The target was the UPF0355 protein SACOL0457 from Staphylococcus aureus.

Target sequence: MADITVVNDTGELYNVINQKKSEGYLESELTIISKSKLHLNDLHDSEISLISTSGTFSDRMTKLLTGEDGEHAVLSRYNLAPDELEKYKQLILDDKMLVVAVRDKSSHQEVHENNSAYEEIDITHFAEASKGPKA

Starting minibinder sequence: SLSLYSPEEKIIIIILILILRFLEKRAESGNITDDHLNGADIVVSYYQKKVNEIESEEVRRRLQRLVRFLYYFIRFLRRRLRRAQ

This is the structural model for those sequences.
Amino acid sequence: MADITVVNDTGELYNVINQKKSEGYLESELTIISKSKLHLNDLHDSEISLISTSGTFSDRMTKLLTGEDGEHAVLSRYNLAPDELEKYKQLILDDKMLVVAVRDKSSHQEVHENNSAYEEIDITHFAEASKGPKA
Amino acid sequence: SLSLYSPEEKIIIIILILILRFLEKRAESGNITDDHLNGADIVVSYYQKKVNEIESEEVRRRLQRLVRFLYYFIRFLRRRLRRAQ
């Protein structure tokens, strides 16, 4: 179940991030969603996901591949009721930021194991193996 | 083999593979931006929900591994991009 907090500025943002960490969330369990790109130097090496929805390419890619605008598409993964999704979409469009925390019990241990395995994977090799058979 | 998958599952696979190849191409050329990574992240996240709803456990687990790899790859590229600035 996603824990979504709405913040109005970067001061509130850092306070909420610190509060979520004190509640036991890993940085990899936190996503910040905003309309405009955020320049947050303190998060430079963080595993916190920063997603902006106003990029020209990202908007075109999202609409082409999902049929939805970026705000709708990024929110669709959180199992929100339709009126909740629309509410948060409007908040993003009004230049509010969302801090989304999702507990993934497997991410505290399984992610570490999986990351070790994936660090050794040759990305080019995986792409060739995933092309499928020639017809 | 694509013959093992339903039409909906094939669409998901095609889209996820398109994203993987897009990211590979941009990473190799050095022409990758936050906008590219955000687009990939958003689309992968959208399809992750559909993958999680797949009834076949075998197909679901295979596609979940691909989704996890794509997230790892996107995070790897974000860290590399941020360090290069």

All structures and binding outcomes below are computational predictions, not measurements.

The first step, V43N with R68F, was predicted to bind far worse than the starting design, which remained the current lead. Binder Val43, in helix 2, had packed against target Met61, Thr62, Leu65 and Thr66, while binder Arg68, in helix 3, only grazed target Asn114. The variant could not be placed reliably. A polar amide probably suited that largely nonpolar patch poorly, although neither change was tested alone.

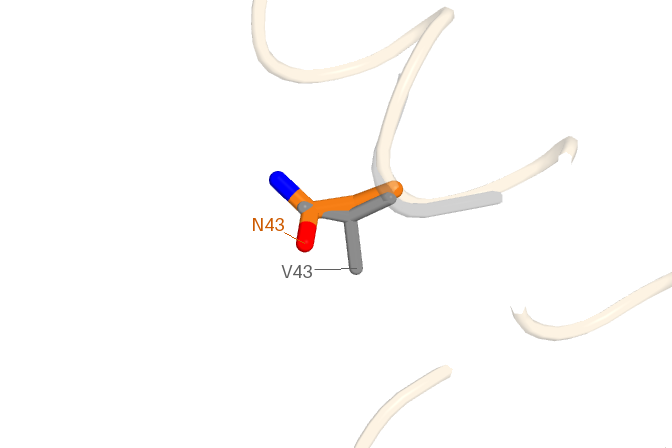
V43N, with the old binder overlaid on the new pose and no target residue near enough to draw (close-ups show old side chains in gray, new ones in orange and target residues in blue). Here and below, any dashes link polar atoms that lie close in one sampled model; some don't hold up in repeat predictions, and the text doesn't count them.

Combining L20D and G39N was expected to hurt binding. Binder Leu20, in helix 1, had rested on target Phe126, and binder Gly39, in helix 2, lay close to target Ser58, Met61 and Thr62. No dependable pose emerged. A charge beside the aromatic ring or crowding at the glycine site could have been responsible.

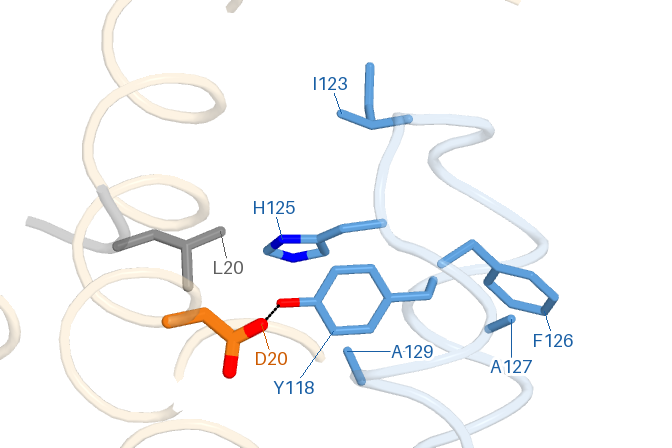
L20D with target residues including Ile123, His125 and Phe126.

With K49G and R68K, the design was predicted to bind far better and became the current lead. Binder Lys49, in helix 2, had packed against target Ser76 and hydrogen-bonded to Asn79; glycine only brushed target Ser76 and Arg77. The light contact of binder residue 68 moved from target Asn114 to Ser106. Target Arg77 gained packing from binder Gln48 but lost its polar bonds to binder Asp41 and Ser45. These contacts did not readily explain so large a gain.

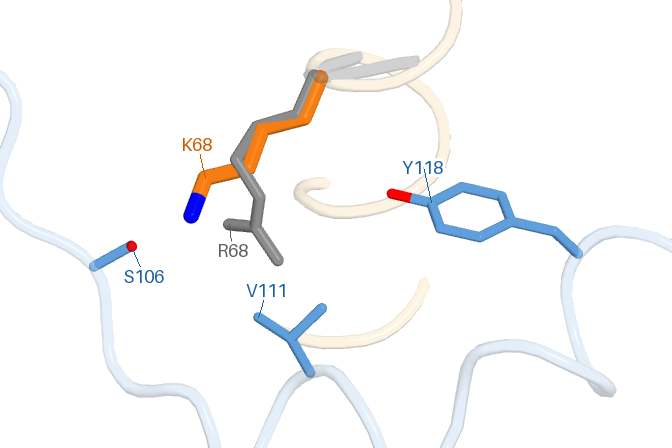
R68K with target Ser106, Val111 and Tyr118, the old binder overlaid on the new pose.

The next step, I17M with D41L, was expected to hurt substantially. In the current lead, binder Ile17 in helix 1 contacted target Phe126, and binder Asp41 in helix 2 contacted target Ile51. Leucine might seem a natural partner for isoleucine, but the variant had no trustworthy pose, and the cause remained unclear.

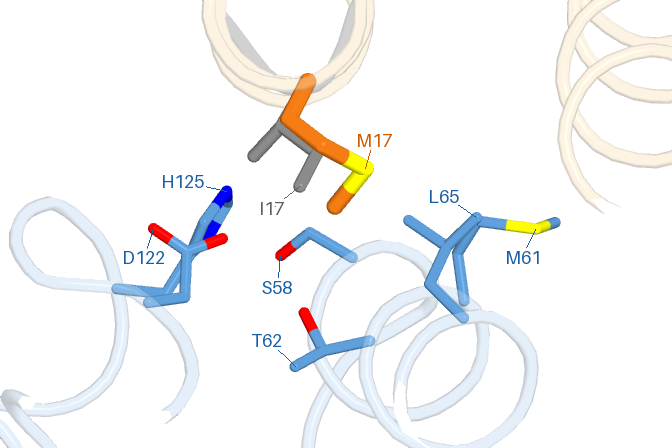
I17M in overlay, with target residues including Met61, Leu65 and His125.

I13L and R65Y together were predicted to bind far worse. Binder Ile13, in helix 1, had packed against target Phe126, and binder Arg65, in helix 3, against target Ala117. The new complex was too uncertain to interpret. Exchanging a flexible cation for an aromatic ring was the more drastic change, and so the likelier cause.

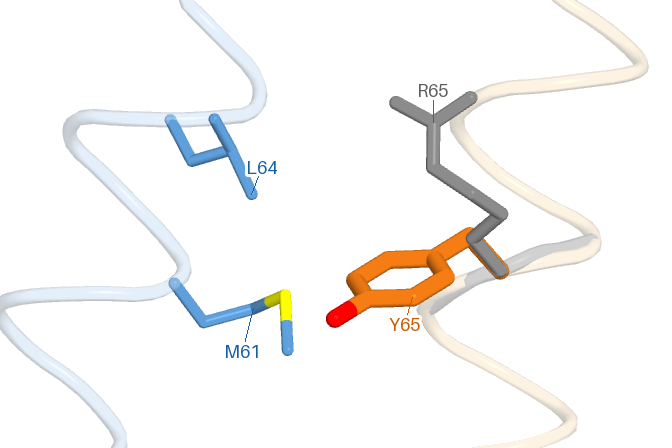
R65Y in overlay, with target Met61 and Leu64.

Pairing I13V with G39Y was expected to hurt considerably. Binder Val13 kept the contact with target Phe126, and binder Tyr39 packed against target Phe57, Ser58, Met61 and Leu65, where glycine had made only light contacts. However, binder Phe22 lost target Met61, binder Asp35 lost target Gly55, and binder Lys10 approached the like-charged target Lys134. Taken with the G39N step, this suggested that a side chain at position 39 disturbed the close fit of helix 2.

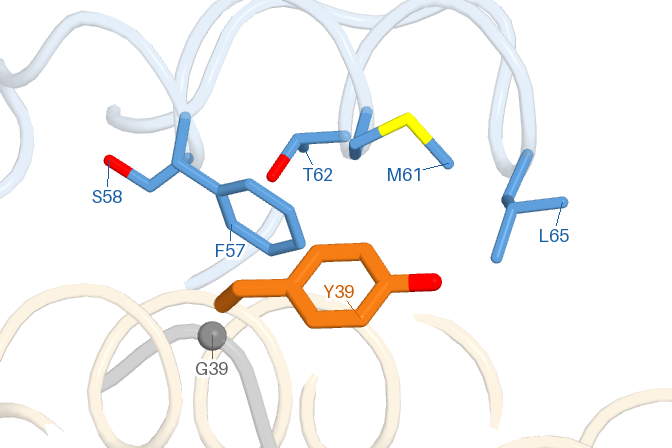
G39Y with target Phe57, Ser58, Met61, Thr62 and Leu65.

A variant carrying H36Y and Y71E was predicted to bind much worse. Binder His36, in helix 2, had lain against target Phe57, while binder Tyr71, in helix 3, both hydrogen-bonded to and packed against target Arg77. No convincing pose remained. Glutamate could in principle pair with arginine, but it lacks the ring's packing surface; the larger residue at position 36 may also have mattered.

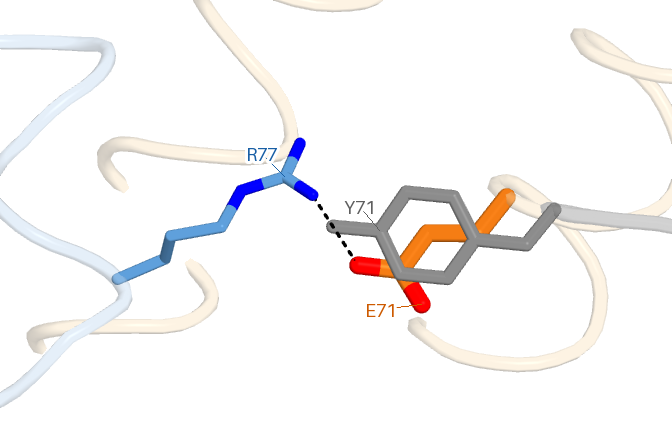
Y71E with target Arg77.

I14F and F69W came next and were expected to hurt severely. Binder Ile14, in helix 1, had only skimmed target Phe126, whereas binder Phe69, in helix 3, packed against target Tyr118. Both changes added bulk, possibly more than these sites could hold, but the pose was too uncertain to tell.

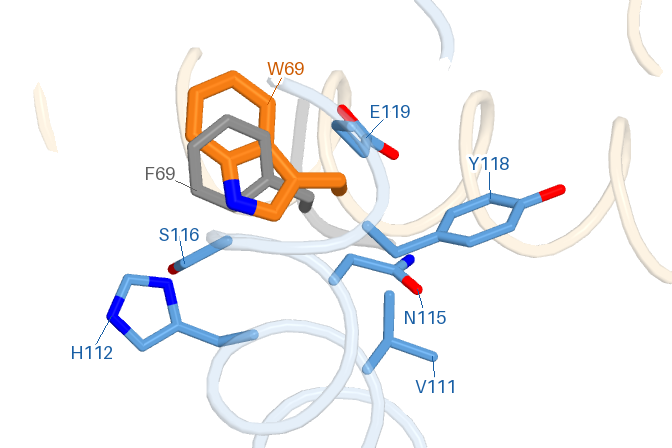
F69W with target residues including His112, Asn115 and Tyr118.

The design with Q64M and Y71D was predicted to bind worse. Binder position 64, in helix 3, made no stable target contact in either form. Binder Asp71 formed a salt bridge with target Arg77 in place of the tyrosine's hydrogen bond and packing. The pose shifted, taking binder Leu2 and Ile17 from target Phe126 to Pro133 and separating binder Phe22 from target Phe57. Both steps with an acid at position 71 thus hinted that charge pairing could not replace the ring.

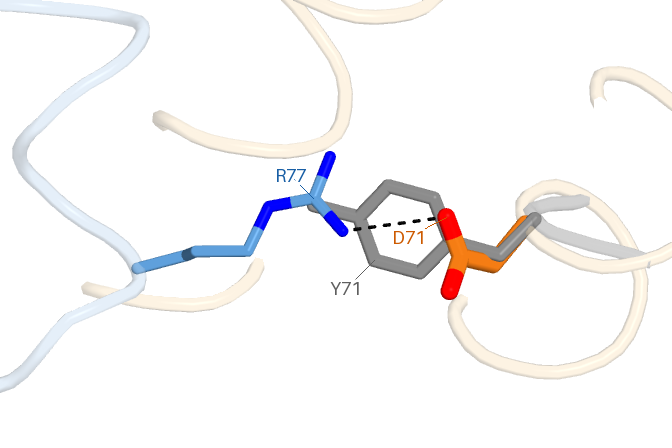
Y71D in overlay, with target Arg77.

Introducing L2Y and D35F was expected to hurt greatly. Binder Leu2, in a loop, had contacted target His125 and Phe126. Binder Asp35, in helix 2, had hydrogen-bonded to the backbone of target Thr56, Phe57 and Ser58 and to the Ser58 side chain. A phenylalanine side chain can form none of these bonds, which plausibly explained why the variant had no reliable pose.

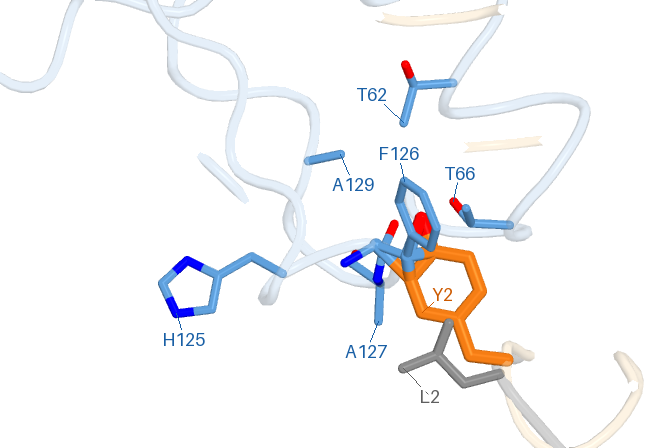
L2Y in overlay, with target residues including Thr62, His125 and Phe126.

I13L with I42M was predicted to bind slightly better, and both changes entered the current lead. Binder Leu13 no longer held target Phe126. In helix 2, binder Met42 kept the isoleucine's contacts with target Thr62 and Gly70, gave up Ile51, Ala73 and Val74, and reached Thr53. Elsewhere, binder Asn38 gained packing with target Ile51, binder Tyr47 with target Thr66, and binder Lys68 formed a salt bridge with target Glu110. The flexible methionine may have let the helix settle, though its effect was not isolated.

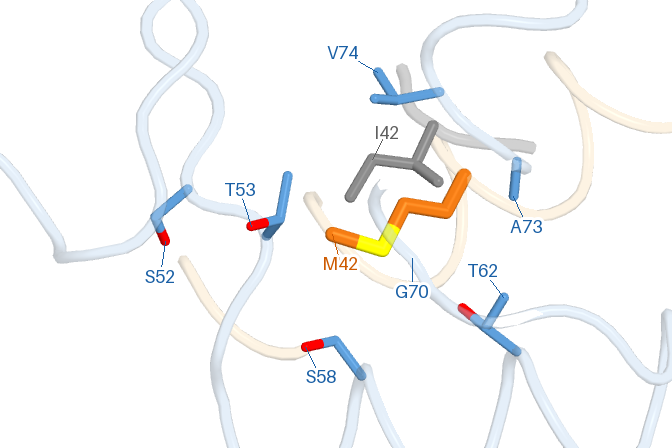
I42M with target residues including Thr53, Thr62 and Gly70.

The changes L66M and R82T, both in helix 3, were expected to hurt. Binder Leu66 had grazed target Ile123, whereas methionine packed against target Tyr118 and Ile121. Binder Arg82 had hydrogen-bonded to target His44 and the backbone of Ser46 and Ile48, but the shorter threonine reached only His44. The pose shifted and binder Lys68 lost its salt bridge, so the polar losses may have outweighed the new packing.

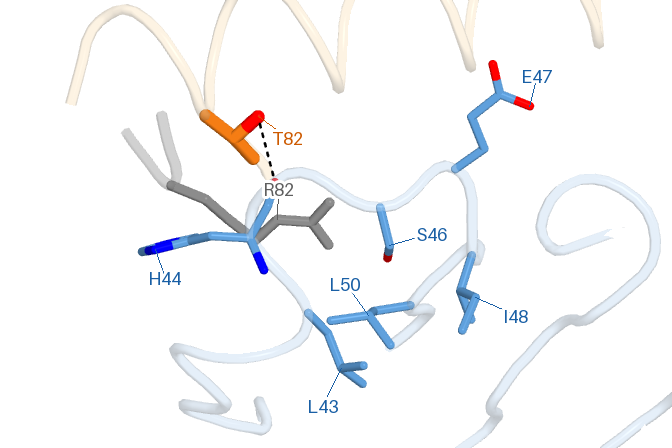
R82T with target residues including His44, Ser46 and Ile48.

With G49N, L63V and R65N, the design was predicted to bind about as well as the current lead, which was kept. Binder Asn49 brushed target Asn79 as well as Ser76, and binder Val63, in helix 3, gained a faint contact with target Ala117. Binder residue 65 traded the salt bridge it by then made with target Glu120 for packing and a backbone hydrogen bond with target Asn115, in a shifted pose. Neither Gly49 nor Arg65 of the binder appeared indispensable.

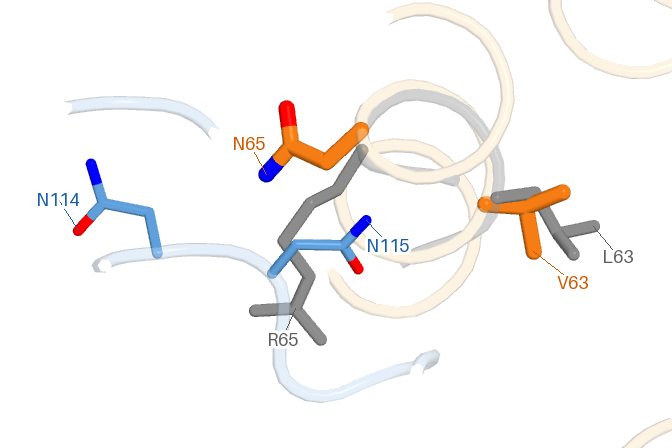
R65N and L63V in overlay, with target Asn114 and Asn115.

M42F combined with R65Y was expected to hurt markedly. Binder Met42 had fitted among target Thr53, Thr62 and Gly70, and binder Arg65 had paired with target Glu120. The variant could not be positioned with confidence. A rigid ring may have been too large for position 42, but R65Y had already accompanied a similar loss.

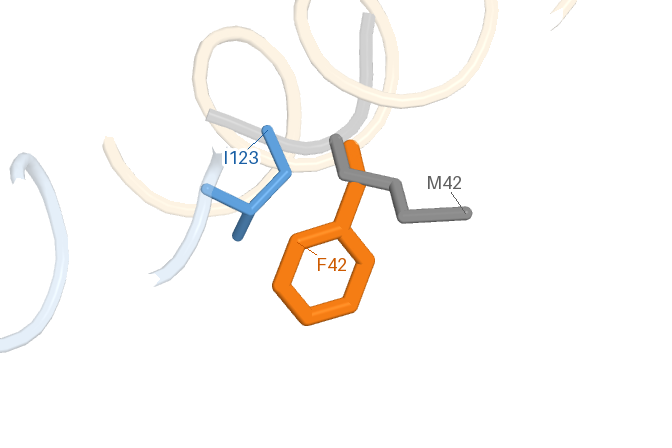
M42F in overlay, with target Ile123.

The step making V43Y and Q64R was predicted to bind far worse. Binder Val43 had nestled against target Met61, Leu65 and Thr66, while binder Gln64 had no lasting contact. As with V43N, no credible pose resulted, consistent with a site suited to a small nonpolar side chain.

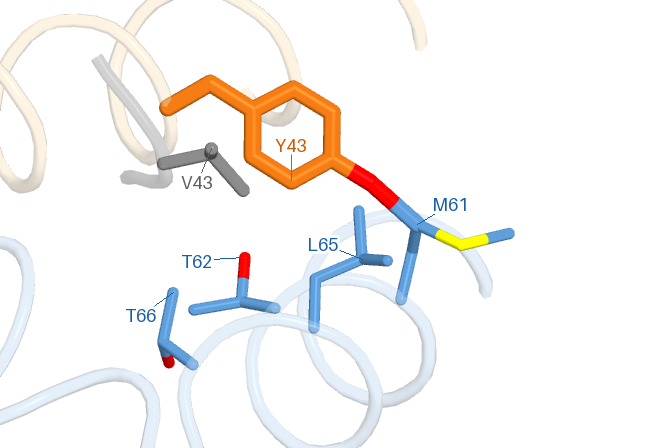
V43Y with target Met61, Thr62, Leu65 and Thr66.

Together, I19V and R65Y were expected to hurt badly. Binder Ile19, in helix 1, had made only marginal contact with target Met61 and Leu65, and tyrosine could not keep binder Arg65's salt bridge to target Glu120. The pose was again unresolved. Since the step containing R65N had shed that bridge without a net cost, the ring seemed a likelier problem than the lost charge.

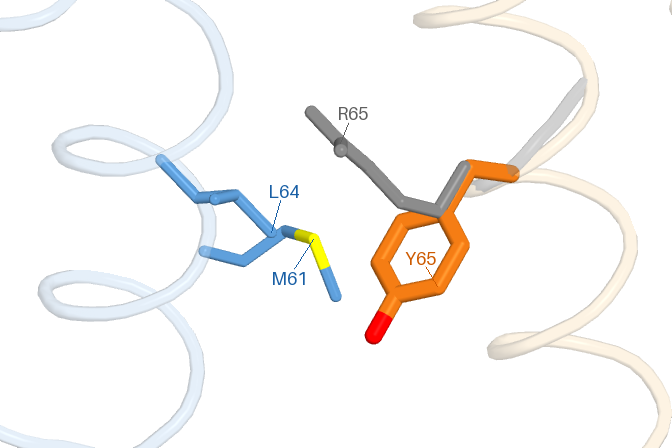
R65Y with target Met61 and Leu64, the old binder overlaid on the new pose.

A design bearing D41E, R65Y and K68R was predicted to bind much worse. In the current lead, binder Asp41, Arg65 and Lys68 formed salt bridges with target Arg77, Glu120 and Glu110, respectively. Two of the changes preserved charge, yet no reliable complex emerged. Every variant containing R65Y had fared this way, which implicated the tyrosine without isolating it.

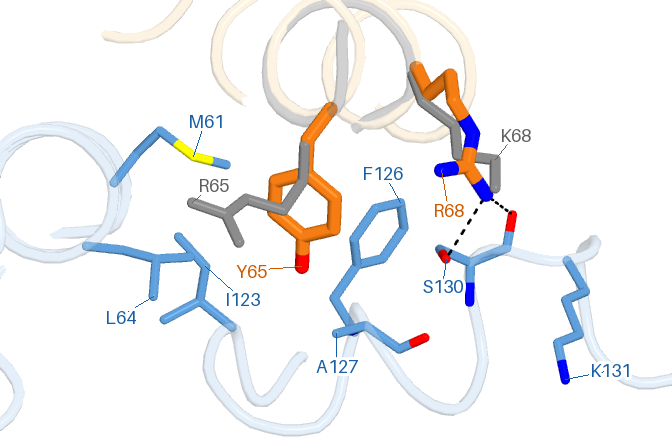
R65Y and K68R in overlay, with target residues including Met61, Leu64 and Phe126.

L18F, E24R and N38D were expected to help, and all three were carried forward. In helix 1, binder Phe18 reached target Leu65, where leucine had made no stable contact, and binder Arg24 packed against target Phe126, whereas glutamate had only grazed target Lys131. In helix 2, binder Asp38 kept the contact with target Ile51 and the hydrogen bond to the Ser52 backbone, but exchanged the bond to that serine's side chain for packing. Binder Arg78 also gained a hydrogen bond to the backbone of target Leu50. Broader packing by helix 1 may have contributed, although no single change could be credited.

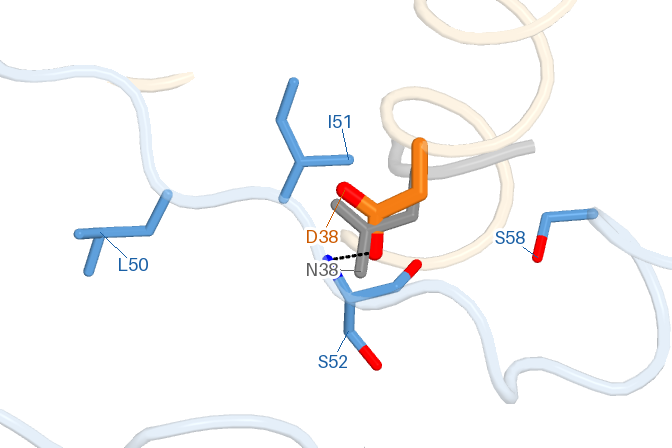
N38D with target Leu50, Ile51, Ser52 and Ser58.

This design was the best overall and was predicted to bind far better than the start, with a confidently modelled interface. It carried I13L, L18F, E24R, N38D, I42M, K49G and R68K.

Final sequence: SLSLYSPEEKIILIILIFILRFLRKRAESGNITDDHLDGADMVVSYYQGKVNEIESEEVRRRLQRLVKFLYYFIRFLRRRLRRAQ

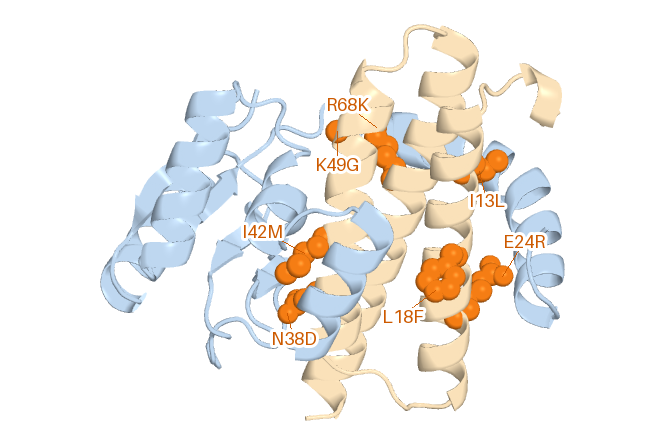
The final complex, with the target in pale blue, the binder in pale orange and side chains that differ from the start as orange spheres.

Overall, the predictions favored a binder whose helix 2 lay close against the target. That helix offered Asp35 as a hydrogen-bond acceptor for target Thr56 to Ser58, glycine at position 39, and a flexible nonpolar Met42 beside target Thr62. Its compact Val43 and aromatic Tyr46 and Tyr47 covered the patch around target Leu65 and Thr66. From helix 1, binder Phe18 and Phe22 added rings against target Leu65, Phe57 and Met61, while binder Leu20 and Arg24 packed against target Phe126. Helix 3 supplied aromatic Phe69 and Tyr71 for target Tyr118 and Arg77, and long, basic Arg79, Arg82 and Arg83 for the acidic target loop from His44 to Glu47.

Although the changes were always made in combination, the predictions disfavored designs with larger residues at binder position 39, polar or bulky ones at 43, acids at 20 or 71, phenylalanine at 35, tryptophan at 69 or a short side chain at 82, and, most consistently, those with tyrosine at 65.